# A nanobody against a DUF1127 protein from Paracoccus

Let's begin with a glutamate, a negative charge on a helix, right beside a greasy leucine. It belongs to our target, a DUF1127 domain-containing protein from Paracoccus, whose largely helical site mixes charged and hydrophobic side chains. Every structure and outcome here is a computed prediction of binding, and none comes from an assay.

The target sequence: MTVFAQAQNASAATGLRGRLSAAVQRYQENRARNAVYRQTVRELNALTTRDLNDLGISRSMITRLAHEAAWGSSK

The starting nanobody: QVQLQESGGGLVQAGGSLRLSCAASGRTSNIYAMGWFRQAPGKEREFVATVLALVGKTVYADFVKGRFTLSRDNAKNMVYLQMNSLKPEDTAVYYCGARGRAGLLRSVEEVDYWGQGTQVTVSS

Predicted starting complex, target first:
Amino acid sequence: MTVFAQAQNASAATGLRGRLSAAVQRYQENRARNAVYRQTVRELNALTTRDLNDLGISRSMITRLAHEAAWGSSK
Amino acid sequence: QVQLQESGGGLVQAGGSLRLSCAASGRTSNIYAMGWFRQAPGKEREFVATVLALVGKTVYADFVKGRFTLSRDNAKNMVYLQMNSLKPEDTAVYYCGARGRAGLLRSVEEVDYWGQGTQVTVSS
């Protein structure tokens, strides 16, 4: 193998390892955000109707609020 | 498992402002809601304000009437109570409380963890 080919192979292997590490990190981040989403849905659904009224939350808002808690507001 | 530490109390003249802070440490992932209660001499401890940990929604006691604002800093596990237009009847020990189970925090019975309290004194 030539020196040029070895350098390209080493760079390609380093780049592939970096891309795999980034993919794993993105997967782990998405898992964490989905966990926040599910926990928030569970917590809000566990509130009484009186609690939700005091907070200004209707049950139809719960999925939107949980999504904002997990991924942030679009605004 | 959760420790709460209040700060920011003190002496202030009527009409003045104070900002209370509550720092949570330990197993803070178990906190569903945080809030403030107060106890004046000779009176029962009463609800002031609460916030849900994950969604930032707040509830205030009726006597607050817009004078207090509860906010949170999720990165620091902190809640803040900004108290404006203070009156002598606001004089009390202010306690931070946290709920470690699902549900809103509006009464003393719902609090799982208490801080030590911080004195707020409002002079006329």

Numbering runs sequentially along each chain, without an antibody scheme. That glutamate is the target's E43, and the binder's Y32, in CDR1, rests against it. CDR2 covers a stretch including target L44 and L55, while CDR3 reaches target D51 and D54. Substitutions are always in the binder, and each candidate is built on, and compared with, the best design so far.

## The loops along the target's helices

We start in CDR3 with A102W+G103L, which the calculation disfavors. The original alanine and glycine only graze target A46 and L47, and with their replacements the model cannot place the binder reliably. There may be too little room, or the loop may need glycine's flexibility.

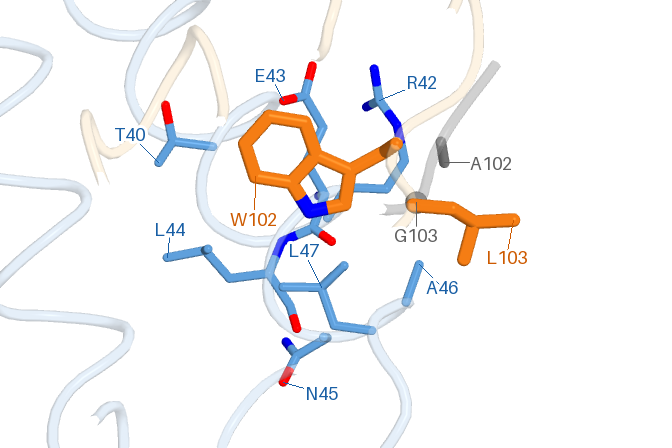
A102W+G103L laid onto the earlier pose near target A46 and L47, with old side chains gray, new ones orange and target residues blue. Each close-up shows one of several predicted models, with close polar atoms joined by dashes; some don't hold up in repeat predictions, and the text doesn't count them.

S29N+Y32M, in CDR1, leaves the prediction about level. The binder's position 29 loses a faint touch on target Q39, and methionine lies against target E43 as tyrosine did. The aromatic ring seems dispensable, and we keep the starting design.

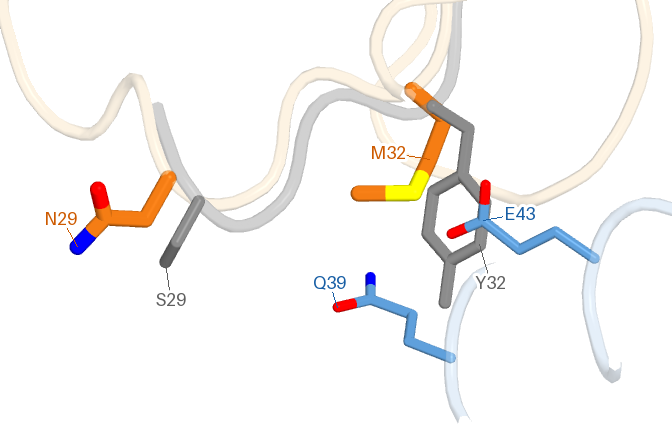
S29N+Y32M beside target Q39 and E43.

With L54M+L104M, the predicted effect is neutral. In CDR2, M54 still meets target Q39 and T40, and in CDR3, M104 still meets target D51 and L55. Similar hydrophobic side chains apparently do similar jobs, so neither is adopted.

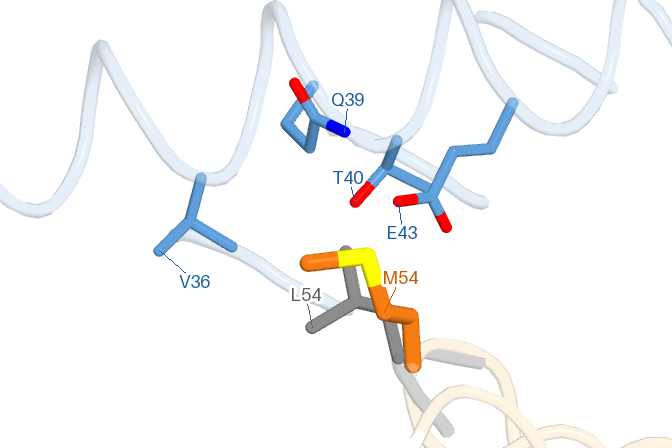
L54M near target Q39, T40 and E43.

## CDR2 and its neighbors

L54S+V59Y is more likely to bind, by the model. The binder's L54 lay against polar Q39 and T40 on the target, whereas serine offers a hydroxyl that hydrogen-bonds to target E43. The binder's V59 touched target D54 and L55, and tyrosine keeps the D54 contact. A polar partner plausibly suits the glutamate, though either substitution could be responsible. We carry both forward.

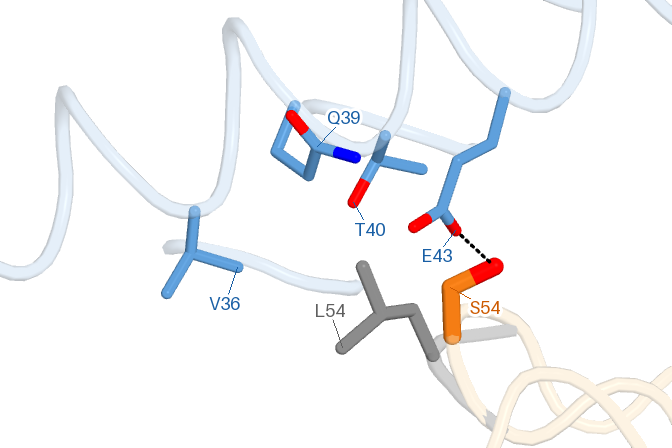
L54S near target Q39, T40 and E43.

For V55E+L104F, the predicted effect is strongly negative. The binder's V55 sat against target L44 and L65, and its L104 against target D51 and L55. Now no dependable pose emerges. Burying a charge among leucines is probably costly, but the rigid phenylalanine may also fit poorly.

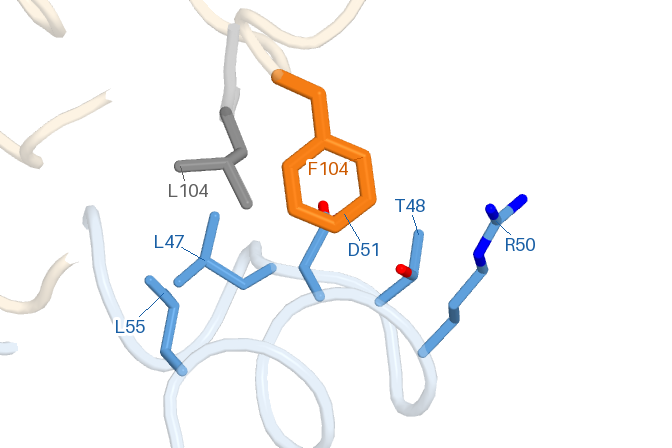
L104F laid onto the earlier pose, near target D51 and L55.

The calculation disfavors Y59V+R99N. Tyrosine's contact with target D54 goes, and the whole pose becomes uncertain. The binder's R99, in CDR3, had no lasting target contact but might support its loop. Since the starting design managed with valine at 59, we cannot blame that reversal alone.

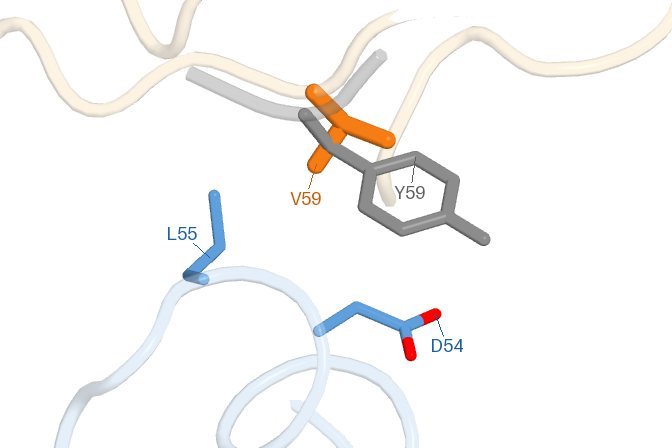
Y59V beside target D54 and L55.

Y59D, on its own, is less likely to bind in the model. Again the binder has no reliable placement. Aspartate removes the ring that leaned on target D54 and brings a like charge toward it, so lost packing and repulsion are both plausible causes.

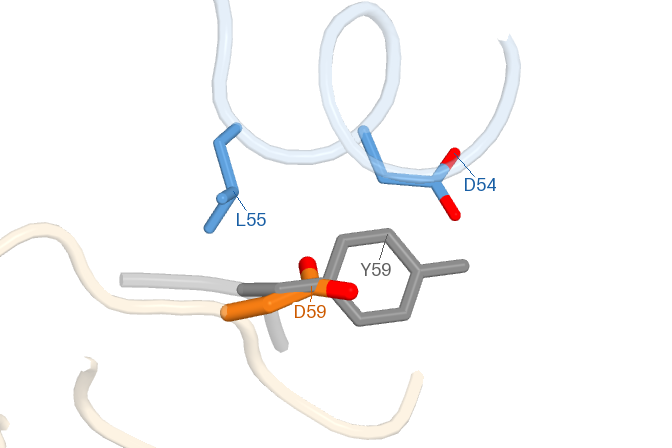
Y59D beside target D54 and L55.

V55I has a positive predicted effect. Isoleucine meets the same target residues as valine, L44 and L65, and its extra carbon probably fills that hydrophobic patch better. The gain comes even though the binder's L52 and K57 loosen from target L55 and its S54 loses the hydrogen bond to E43. This becomes the best design so far.

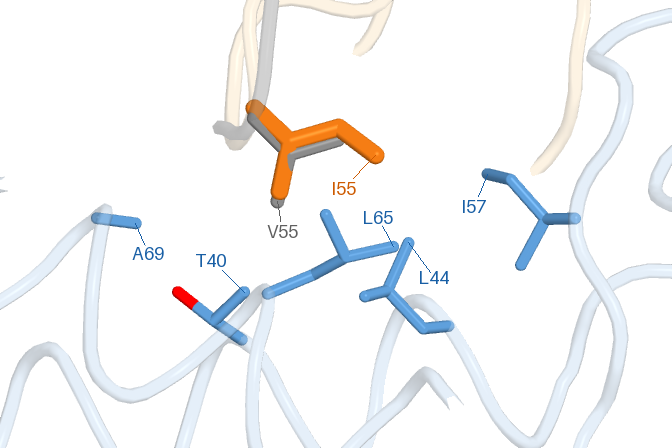
V55I among target L44, I57 and L65.

## CDR1 and the charged residues

Y32S+A33S makes little difference to the calculation. Serine at 32 gives up the contact with target E43, position 33 stays out of contact, and the binder's K57 returns to target L55. Tyrosine's packing seems to contribute little, and the best design so far stands.

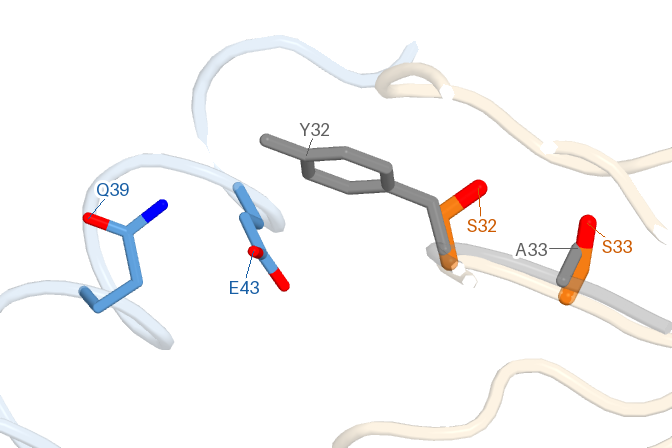
Y32S+A33S near target Q39 and E43.

Y32H+G100T is about as likely to bind, by the model. Histidine keeps the packing against target E43 and adds a hydrogen bond, while CDR3 position 100 has no persistent contact either way. An added hydrogen bond need not bring a gain, and we leave this pair behind.

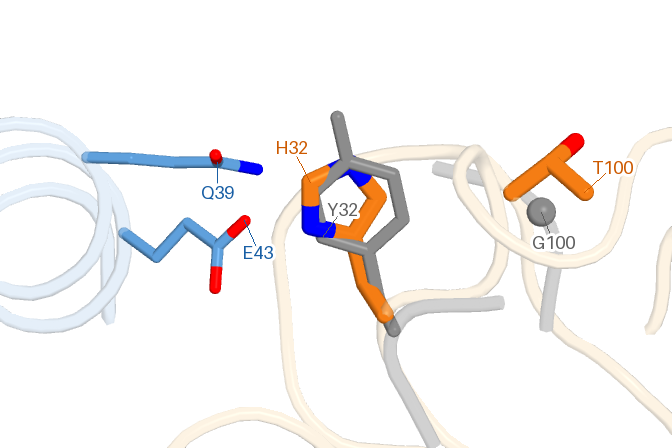
Y32H+G100T with target Q39 and E43.

K57M+R106D is heavily disfavored by the calculation. The binder's K57 only brushed target L55 and I57, but its R106 formed salt bridges with target D51 and D54, despite lying against the like-charged target R50. Afterward, the model finds no trustworthy pose. Facing those acids with another acid is the likelier culprit, although it is not tested alone.

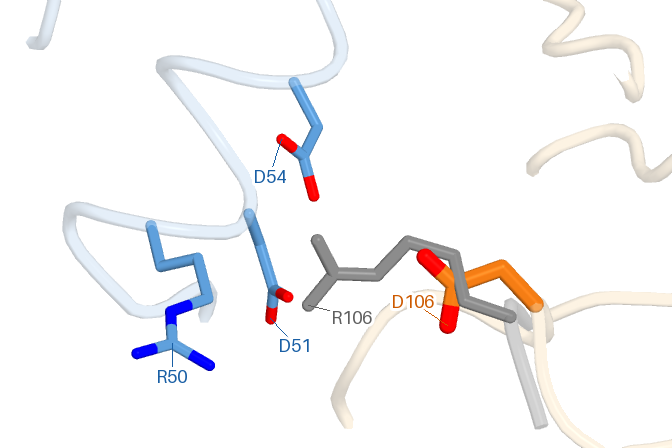
R106D facing target R50, D51 and D54.

The calculation favors Y32K+L105A. Lysine lies along target E43, as tyrosine did, and adds a salt bridge, while CDR3 position 105 stays out of steady contact. Elsewhere, the binder's L52 gains target L47 and its L104 lets go of target D51. Charge pairing is a reasonable explanation, though the alanine may contribute. Both substitutions stay.

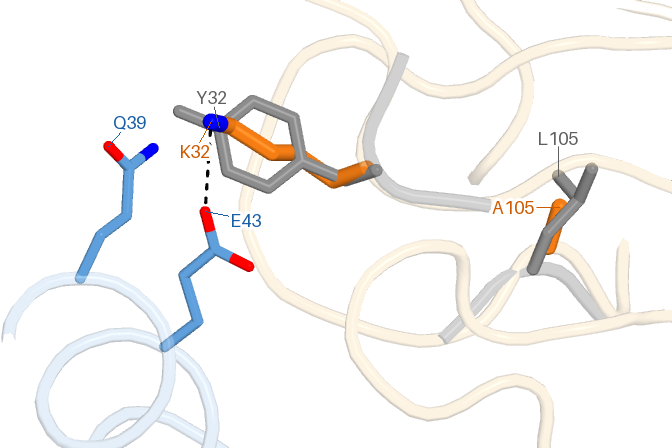
Y32K+L105A with target Q39 and E43.

G100T, now alone, leaves the predicted binding essentially unchanged. Neither glycine nor threonine holds a target contact, so this CDR3 position appears to tolerate the swap. We retain glycine.

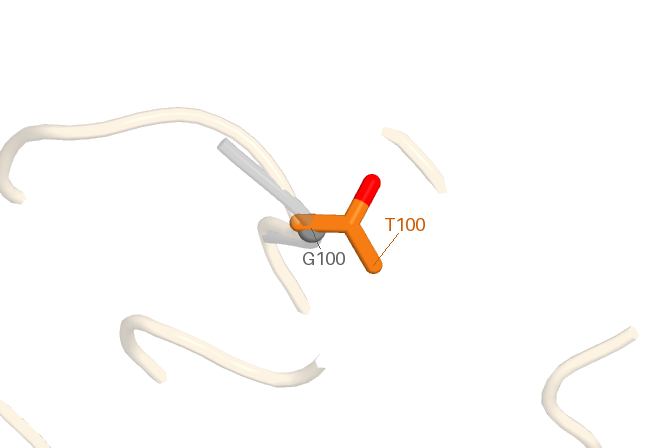
G100T, with no target residue close enough to draw.

K32S+T58M has a negative predicted effect. Serine loses both the packing and the salt bridge with target E43, while CDR2 position 58 skims target L55 before and after. The binder's L104 regains target D51, and its L52 leaves target L47. Serine was an acceptable stand-in for tyrosine, so lysine's charge may be what is missed, but methionine could share the blame.

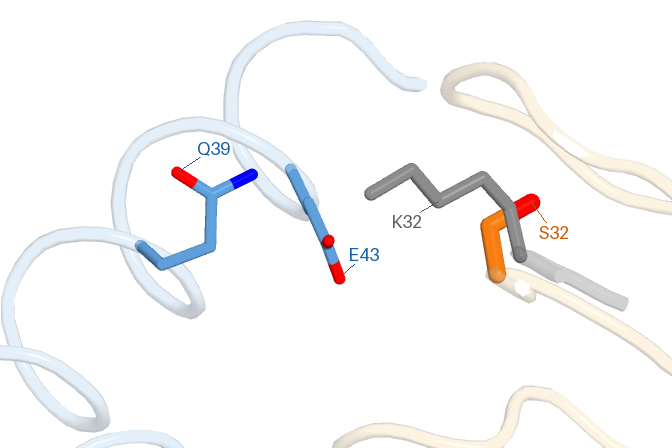
K32S near target Q39 and E43.

## In and around CDR1 and CDR2

By the model, N30S+A53L is more likely to bind. Neither position holds a steady target contact before or after, so direct contacts don't explain it. Nearby, the binder's L52 moves from target L47 to L55, its S54 recovers the hydrogen bond to target E43, and its K32 loses the salt bridge. Perhaps the loops settle differently. We take both forward.

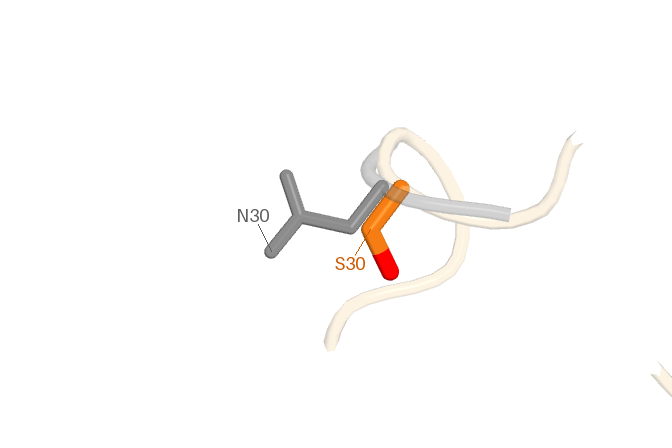
N30S, with no target residue near enough to draw.

S54W+Y59R is much less likely to bind, according to the model. Tryptophan spreads over target Q39, T40 and E43 and still hydrogen-bonds to E43. Arginine lies against target D54 without a salt bridge, and the binder's K32 regains its own with E43. These contacts don't account for the drop, and we cannot separate the two substitutions.

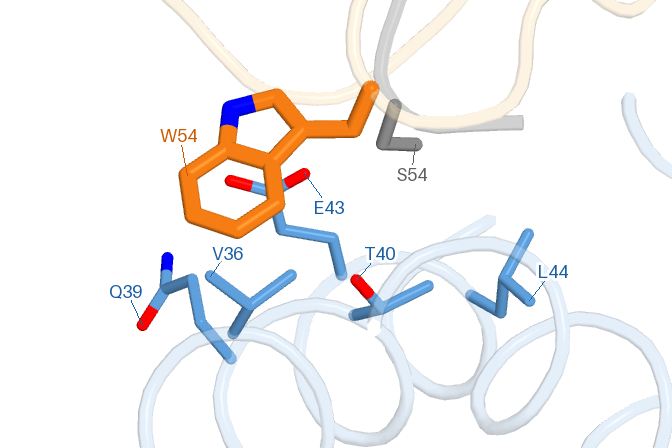
S54W near target Q39, T40 and E43.

## The whole interface

The best design overall carries N30S+Y32K+A53L+L54S+V55I+V59Y+L105A. The calculation strongly favors it over the start and is confident in its modelled interface.

The final sequence: QVQLQESGGGLVQAGGSLRLSCAASGRTSSIKAMGWFRQAPGKEREFVATVLLSIGKTYYADFVKGRFTLSRDNAKNMVYLQMNSLKPEDTAVYYCGARGRAGLARSVEEVDYWGQGTQVTVSS

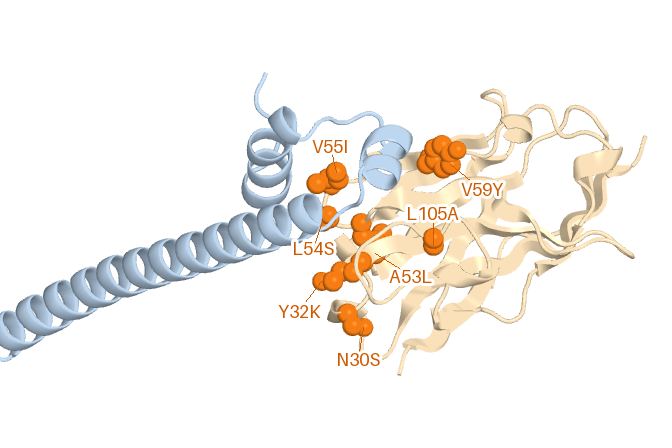
The final complex, with the target pale blue, the binder pale orange and side chains that differ from the start as orange spheres.

So what does this target want? The predictions favor hydrophobic side chains over its leucines: isoleucine at binder position 55 against target L44 and L65, the only gain traced to a single substitution, and binder L52, L104 and the stalk of K57 around target L55.

At the target's acids, they favor polar or positive partners: arginine at binder position 106 for D51 and D54, tyrosine at 59 against D54, and serine at 54 for E43. Lysine at binder position 32 also belongs to the favored combination, although its salt bridge does not persist in the final model.

They disfavor aspartate at binder position 59. With less certainty, because these come in pairs, they also argue against acids at binder positions 55 and 106, bulky residues at 102 and 103, phenylalanine at 104, and tryptophan at 54 together with arginine at 59.